Biochemist: Which surface does this nanobody cover on its target, a response regulator from Pedobacter? Here are the sequences.

Target: MRKEIFLIDDDEYSLFINREIIAEHTDLPIKCFNSGIRGLEYLQSEQSVEQVLLFLDLNMPQMNGWEVLEAISSLDTKTGIQVYILSSSVDIKDQLRAQDHNLVKEYILKPLESEVAKNILT

Starting nanobody: QVQLVESGGGSVQAGGSLRLSCAASGVIFDINIMGWFRQAPGKQREFVAAINWSRGTTYYADSVKGRFTITRDNAKNTMYLQMDSLKPEDTAVYYCNAYARDARGIANSYWGQGTQVTVSS

Computed backbone of the complex, before any changes:
């Protein structure tokens, strides 16, 4: 089974931090995208990946995390995508919206802690 | 309380070198990532370089790659930025950042107060 980890966040320092924390707990390939558009383009073009664990920031310019999530729901792909929202937002409306979305496995408040990453990556 | 103190700033002619230091002190459980940022007058703060504290993995902004080198001394809780081939556009206040757990085990981002770097043509 080909399984990969994707991170989508417009903040390059956040991408580096979260990649390094995740890499402590897995040998799976990790791909980082600094925009939702770039991440979506890759998912549409890549046919060989069977499962993606996507860590997705909400607050991004041009295409926010909710718009990315909606686009993923409409993708014509056989890739199984599981989403972990990784956000600074403490707004209960965001948390409830995430809870109600079938692709979202967990809402994680930033900063990403090593034990949380470990529990996700088993 | 985690405290970060930058030092090593100053004035230099274009083409010159400077070495910045950032010492972390206070009640620290562990440091995960440290990094350098800079802010020129009237501009947004921008990322410069980062280092994974335990593994030593580094990452550089394109604008400084090949000219700047980030290192750390884990025993002294100190990060360094060797800045070579300096250009006038490197003129900024340089800030260090640490992503670290405090004595309670809670991960937070901590910032230094900054050190001025001035590169004259």
């Amino acid at each position: 089974m080909r399984k990969e980890i994707f991170l989508i966040d417009d903040d390059e320092y956040s991408l580096f931090i979260n990649r390094e924390i995740i890499a402590e707990h897995t040998d799976l390939p990790i791909k980082c995208f600094n925009s939702g558009i770039r991440g979506l383009e890759y998912l549409q073009s890549e046919q060989s990946v069977e499962q993606v664990l996507l860590f997705l920031d909400l607050n991004m310019p041009q295409m926010n995390g909710w718009e990315v999530l909606e686009a993923i729901s409409s993708l014509d792909t056989k890739t199984g995508i599981q989403v972990y929202i990784l956000s600074s937002s403490v707004d209960i409306k965001d948390q409830l919206r995430a809870q109600d979305h079938n692709l979202v496995k967990e809402y994680i408040l930033k900063p990403l802690e090593s034990e949380v990453a470990k529990n996700i990556l088993t | 309380q985690v405290q970060l103190v930058e030092s090593g700033g100053g004035s230099v002619q274009a083409g010159g070198s400077l070495r910045l230091s950032c010492a972390a002190s206070g009640v620290i459980f562990d440091i995960n990532i440290m990094g350098w940022f800079r802010q020129a007058p009237g501009k947004q703060r921008e990322f410069v370089a980062a280092i994974n504290w335990s593994r030593g993995t580094t990452y550089y902004a394109d604008s400084v790659k090949g000219r700047f080198t980030i290192t750390r001394d884990n025993a002294k809780n100190t990060m360094y930025l060797q800045m070579d081939s300096l250009k006038p556009e490197d003129t900024a206040v340089y800030y260090c950042n640490a992503y670290a757990r405090d004595a309670r085990g809670i991960a937070n981002s901590y910032w230094g107060q900054g050190t001025q770097v001035t590169v004259s043509s």

Structural biologist: Mostly one helical face, where the target's Tyr13, Phe16 and Ile17 form a hydrophobic patch between Glu12 and Glu20. The nanobody meets it with its three CDRs and framework residues Phe37 and Phe47, numbered sequentially along the chain. Every structure here, and every rise or fall in binding, is computed rather than measured.

Biochemist: Each round makes swaps in the parent, the best nanobody so far. Take I33T/M34W/T57P. In CDR1, Ile33 lies against the target's Tyr13, Phe16, Ile17 and Glu20, while Met34 grazes Tyr13. Thr57 in CDR2 meets Phe16 and Glu20. Is binding compromised?

Structural biologist: Yes, severely, in the prediction, and no reliable pose emerges. Threonine offers the patch less hydrophobic surface, tryptophan adds bulk and proline constrains the backbone. Any of them could be responsible.

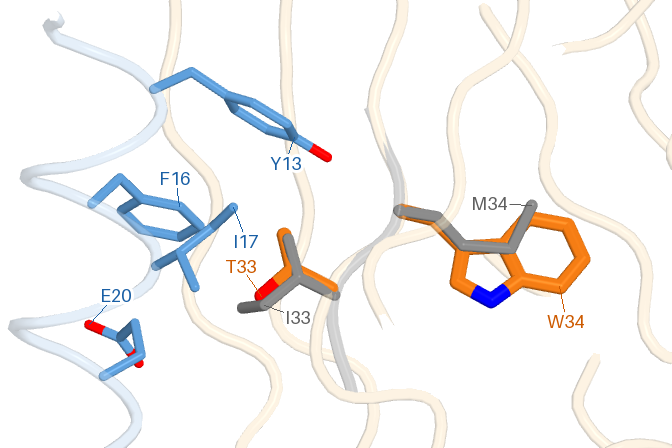
I33T/M34W laid onto the parent's pose by the target's Tyr13, Phe16, Ile17 and Glu20, with old side chains gray, new ones orange and target residues blue. The close-ups each come from a single predicted structure, whose polar contacts are dashed; the description keeps to bonds found in a majority of the models.

Biochemist: Gly35, in CDR1, only brushes the target's Tyr13. Does G35R raise, lower or preserve binding?

Structural biologist: It lowers predicted binding sharply, leaving the placement uncertain. Glycine probably leaves room for Tyr13 that a long, charged side chain would fill.

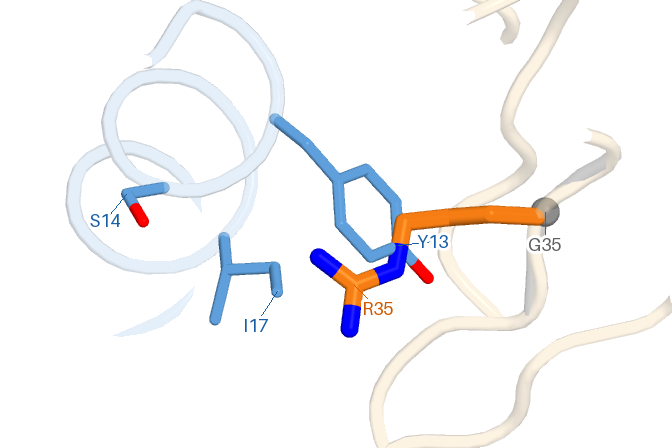
G35R laid onto the parent's pose, with the target's Tyr13, Ser14 and Ile17.

Biochemist: Where does M34L/R55G/A107R stand? Met34 skims the target's Tyr13, Arg55 in CDR2 forms a salt bridge with Glu20, and Ala107 in CDR3 has no stable contact.

Structural biologist: Behind the parent in predicted binding, with no dependable pose. Glycine cannot make that salt bridge, a plausible cost, but the swaps aren't separated.

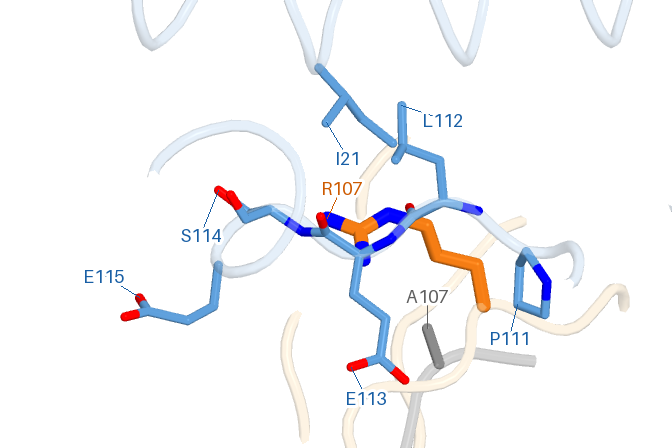
A107R laid onto the parent's pose, with the target's Ile21, Pro111, Leu112, Glu113, Ser114 and Glu115.

Biochemist: Is D30S/Y99Q/I106L a gain, a loss or neutral? Tyr99 in CDR3 rests on the target's Ile17; Asp30 in CDR1 and Ile106 in CDR3 make no lasting contact.

Structural biologist: A predicted gain, so this becomes the parent. Gln99 reaches both Tyr13 and Ile17, while Ser30 and Leu106 stay unengaged. A slimmer, more flexible side chain may fit better at 99, though the credit belongs to the set.

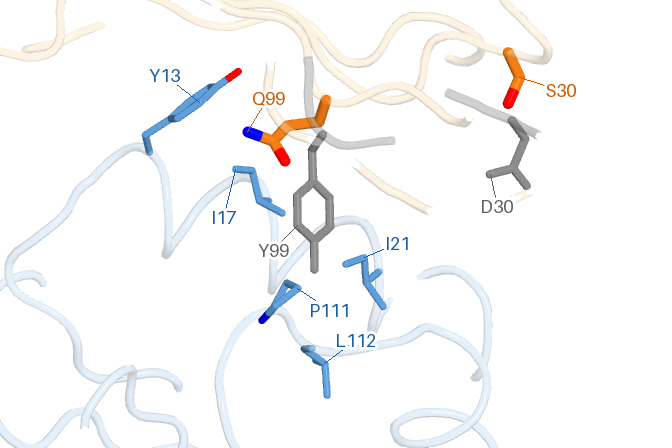
Y99Q/D30S, with the target's Tyr13, Ile17, Ile21, Pro111 and Leu112.

Biochemist: Does M34L/N52R/Y59K compromise binding? Met34 still grazes the target's Tyr13. In CDR2, Asn52 touches Phe16 and hydrogen-bonds to Glu20, and Tyr59 lies against Glu12 and Phe16, hydrogen-bonding to Glu12.

Structural biologist: Yes, the predicted drop is large, and the pose is unresolved. Positive charges might seem suited to those glutamates, but they replace side chains that appear closely fitted around Phe16.

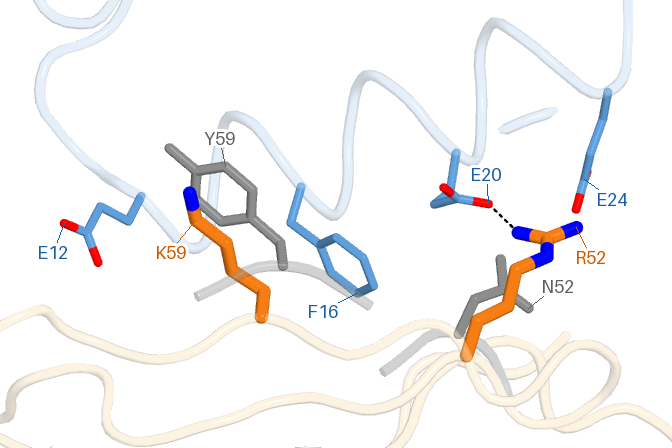
N52R/Y59K, with the target's Glu12, Phe16, Glu20 and Glu24.

Biochemist: Which way does T58P/Y59S/Q99R move binding? Thr58 in CDR2 just reaches the target's Phe16, Tyr59 covers Glu12 and Phe16, and Gln99 meets Tyr13 and Ile17.

Structural biologist: Far down, by prediction, with no trustworthy placement. Serine gives up the ring, arginine brings charge to the hydrophobic patch, and proline may distort the backbone. Their shares are unknown.

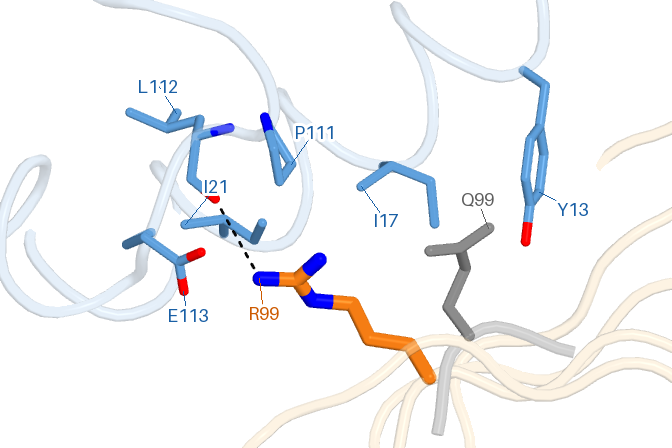
Q99R, with the target's Tyr13, Ile17, Ile21, Pro111, Leu112 and Glu113.

Biochemist: Where does N52R stand alone, replacing the asparagine that meets the target's Phe16 and hydrogen-bonds to Glu20?

Structural biologist: Far behind the parent in modelled binding, again without a settled pose. This swap is enough on its own. The site probably needs a short hydrogen-bonding group, and opposite charge doesn't make up for excess length.

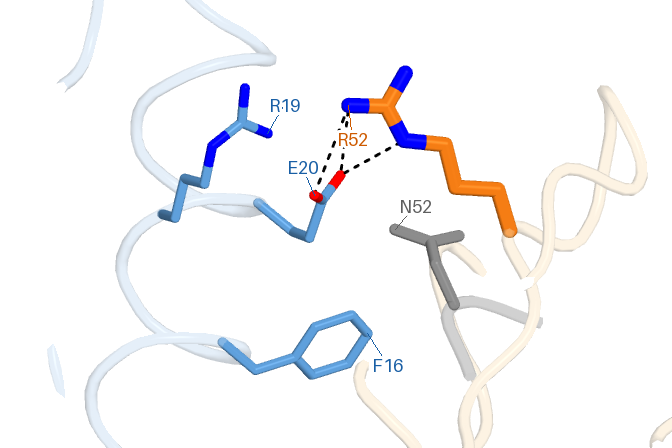
N52R, with the target's Phe16, Arg19 and Glu20.

Biochemist: How would you label Y59F? Tyr59 lies against the target's Phe16 and Glu12, with a hydrogen bond to the latter.

Structural biologist: A large predicted loss, with no convincing pose. Only the hydroxyl is removed, so the bond to Glu12 may help here, though that needn't explain the whole drop.

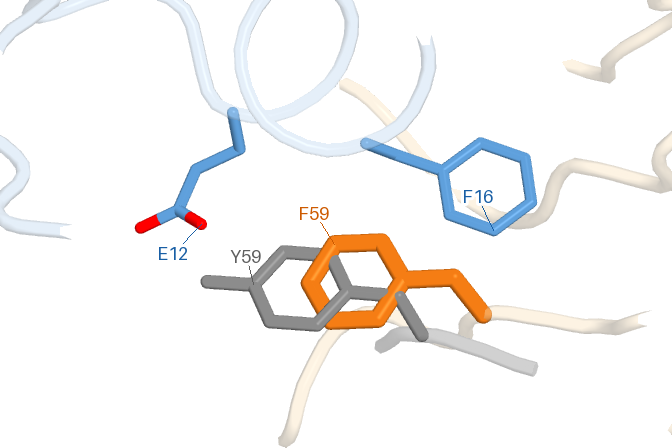
Y59F, with the target's Glu12 and Phe16.

Biochemist: Asn32, in CDR1, lightly brushes the target's Ile21 and Glu24. Does N32F compromise binding?

Structural biologist: No, it's a predicted improvement, and the new parent. Phe32 settles against Glu20 and Ile21. Its ring likely extends the hydrophobic contact along the helix, covering Ile21 and the glutamate's carbon chain.

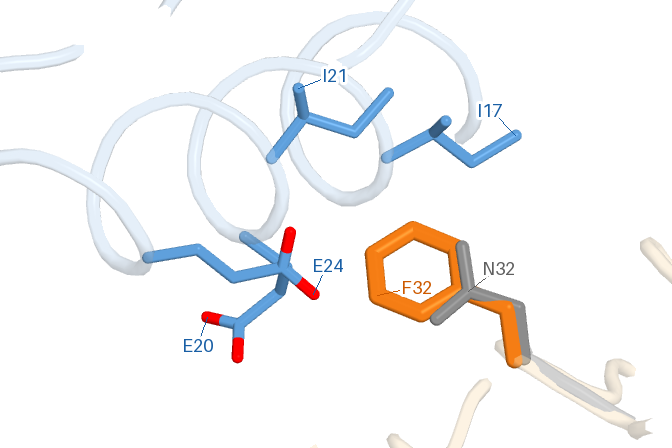
N32F, with the target's Ile17, Glu20, Ile21 and Glu24.

Biochemist: Does M34F/Y59L/N97M raise, lower or preserve binding? Met34 skims the target's Tyr13, Tyr59 meets Phe16 and bonds to Glu12, and Asn97 in CDR3 both touches and hydrogen-bonds to Tyr13.

Structural biologist: It lowers predicted binding. Leu59 and Met97 keep the packing but lose the hydrogen bonds, a likely cost, and Phe34 makes no stable contact. Elsewhere, Phe32 reaches Glu24, Gln99 leaves Tyr13, and Thr57 trades its packing for a hydrogen bond to Glu20. So a pose can survive without the hydroxyl at 59.

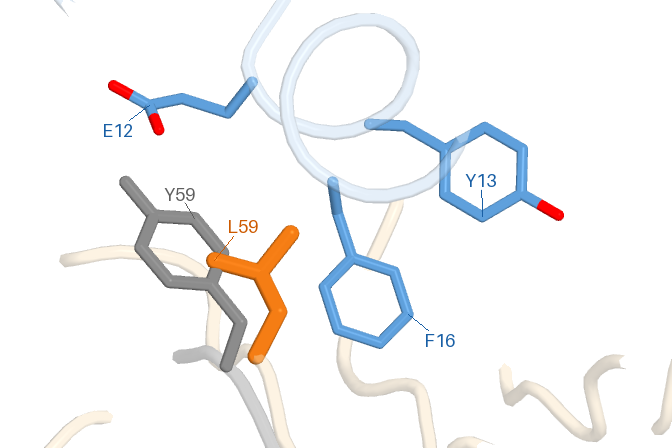
Y59L, with the target's Glu12, Tyr13 and Phe16.

Biochemist: Where does F32V/I51L/N97K stand? Phe32 rests on the target's Glu20 and Ile21, Ile51 in CDR2 grazes Phe16, and Asn97 hydrogen-bonds to Tyr13.

Structural biologist: Far behind in the prediction, its placement unclear. Valine may be too short to replace the ring, and lysine may bury a charge beside Tyr13, but neither is isolated.

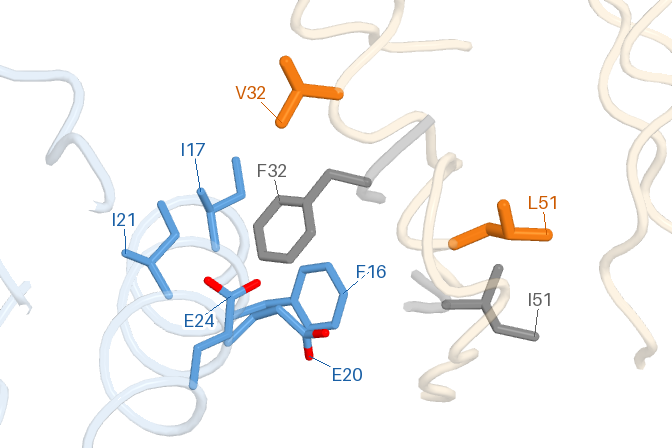
F32V/I51L, with the target's Phe16, Ile17, Glu20, Ile21 and Glu24.

Biochemist: Gain, loss or neutral for F32L/I33L/Y59N? Phe32 covers the target's Glu20 and Ile21, Ile33 spans Tyr13, Phe16, Ile17 and Glu20, and Tyr59 engages Glu12 and Phe16.

Structural biologist: A heavy predicted loss, with no reliable pose. Both leucines remain hydrophobic, so shape may matter, although shortening Tyr59 to asparagine could also account for it.

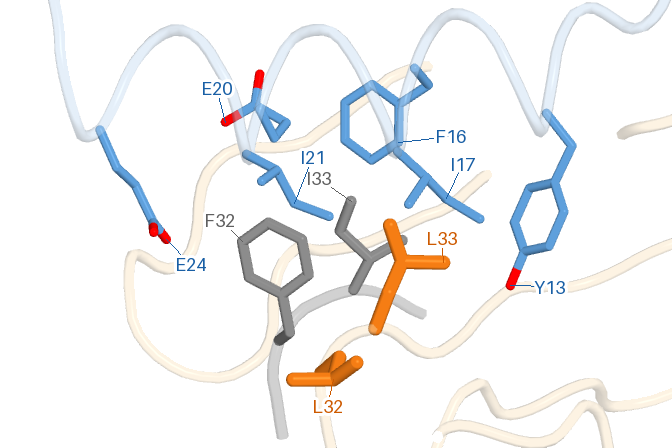
I33L/F32L, with the target's Tyr13, Phe16, Ile17, Glu20, Ile21 and Glu24.

Biochemist: Does F32E, replacing the ring against the target's Glu20 and Ile21, compromise binding?

Structural biologist: Yes, greatly, as modelled. Glu32 holds no stable contact, and a new hydrogen bond from the Gly35 backbone to Tyr13 doesn't compensate. The swap removes hydrophobic cover, and Glu20 and Glu24 probably repel the new charge.

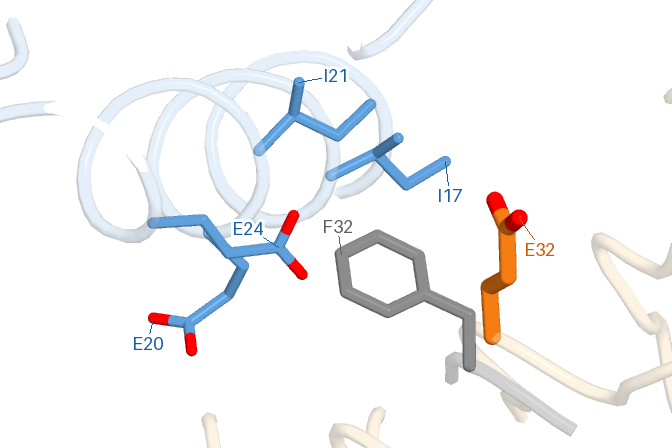
F32E, with the target's Ile17, Glu20, Ile21 and Glu24.

Biochemist: What does F29S/A103S/A107D do to binding? Phe29 is in CDR1, the alanines are in CDR3, and none steadily touches the target.

Structural biologist: It raises predicted binding and becomes the parent. The new residues make no steady contact either, but Leu106 now lies against Ile17 and Ile21. Thr57 exchanges packing on Phe16 and Glu20 for a hydrogen bond to Glu20, and Gln99 leaves Tyr13. The loops may settle differently, though the contacts don't show which swap is responsible.

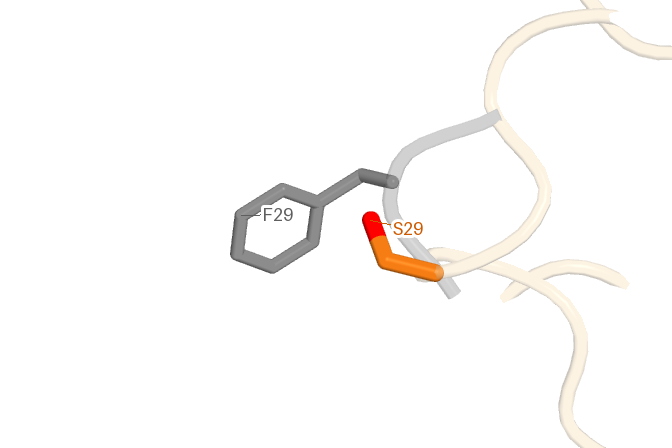
F29S, with the old binder laid onto the new pose and no target residue close enough to draw.

Biochemist: In this parent, Arg101 of CDR3 forms a salt bridge with the target's Glu24. Where does R101N stand?

Structural biologist: Far behind in predicted binding. Asn101 has no lasting contact, and Leu106 loses Ile17 and Ile21. Gln99 regains Tyr13 and Arg55 is no longer close to the like-charged Arg19, but that isn't enough. The salt bridge may anchor CDR3 so that Leu106 can pack.

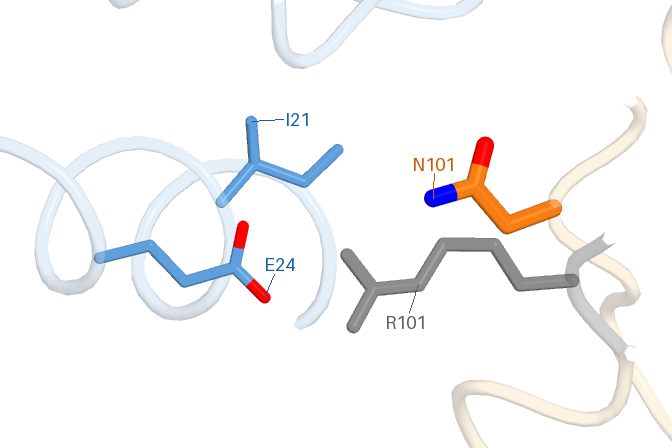
R101N, with the target's Ile21 and Glu24.

Biochemist: How would you label F32E/R55V/R101K? Phe32 meets the target's Glu20 and Ile21, Arg55 pairs with Glu20 near Arg19, and Arg101 pairs with Glu24.

Structural biologist: A large predicted loss, without a credible pose. F32E was already costly alone, and valine cannot form a salt bridge, so this doesn't tell us whether lysine could serve at 101.

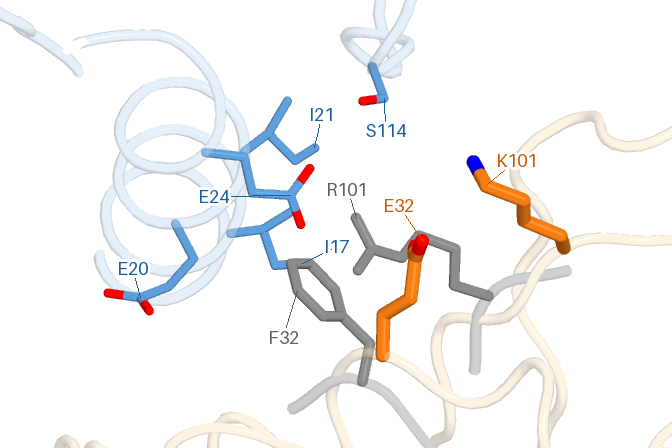
F32E/R101K, with the target's Ile17, Glu20, Ile21, Glu24 and Ser114.

Biochemist: Which design is best overall?

Structural biologist: The one carrying F29S/D30S/N32F/Y99Q/A103S/I106L/A107D. Its predicted binding is far better than the starting nanobody's, and its interface is modelled with confidence.

Final nanobody: QVQLVESGGGSVQAGGSLRLSCAASGVISSIFIMGWFRQAPGKQREFVAAINWSRGTTYYADSVKGRFTITRDNAKNTMYLQMDSLKPEDTAVYYCNAQARDSRGLDNSYWGQGTQVTVSS

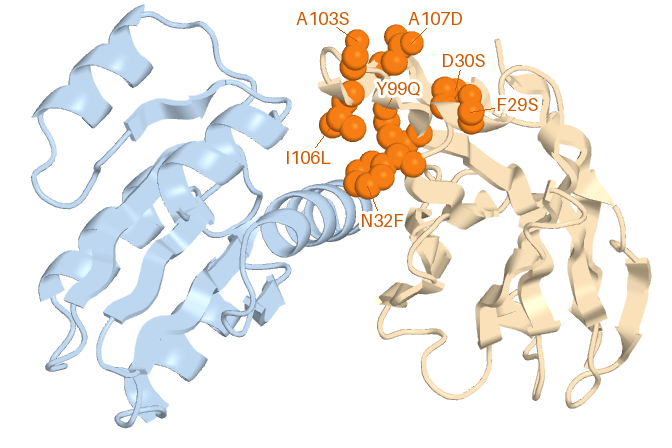
The whole final complex, with the target pale blue, the binder pale orange and side chains that differ from the start as orange spheres.

Biochemist: So what does this target want from a binder?

Structural biologist: The predictions favor close hydrophobic cover of the helix, with polar partners for its acidic edges. The binder's Ile33, Phe37, Phe47 and Ala50 gather around the target's Tyr13, with Ile33 and Ala50 also on Phe16, and Asn97 supplying a hydrogen bond to Tyr13. An aromatic ring at 32 covers Ile21, Gln99 meets Ile17, and Leu106 reaches Ile17, Ile21 and Pro111. Tyrosine remains favored at 59, against Glu12 and Phe16, although its hydrogen bond isn't evident in the final model.

At the edges, the binder's short, polar Asn52 and Thr57 hydrogen-bond to Glu20. Arg55 pairs with Glu20, Arg101 with Glu24, and framework Asp62 with the target's Arg38.

The single swaps argue against arginine at 35 or 52, an acid at 32, phenylalanine at 59 and trading Arg101 for a short neutral residue. Positive charge seems to help this acidic surface only where the side chain has room and reaches its partner.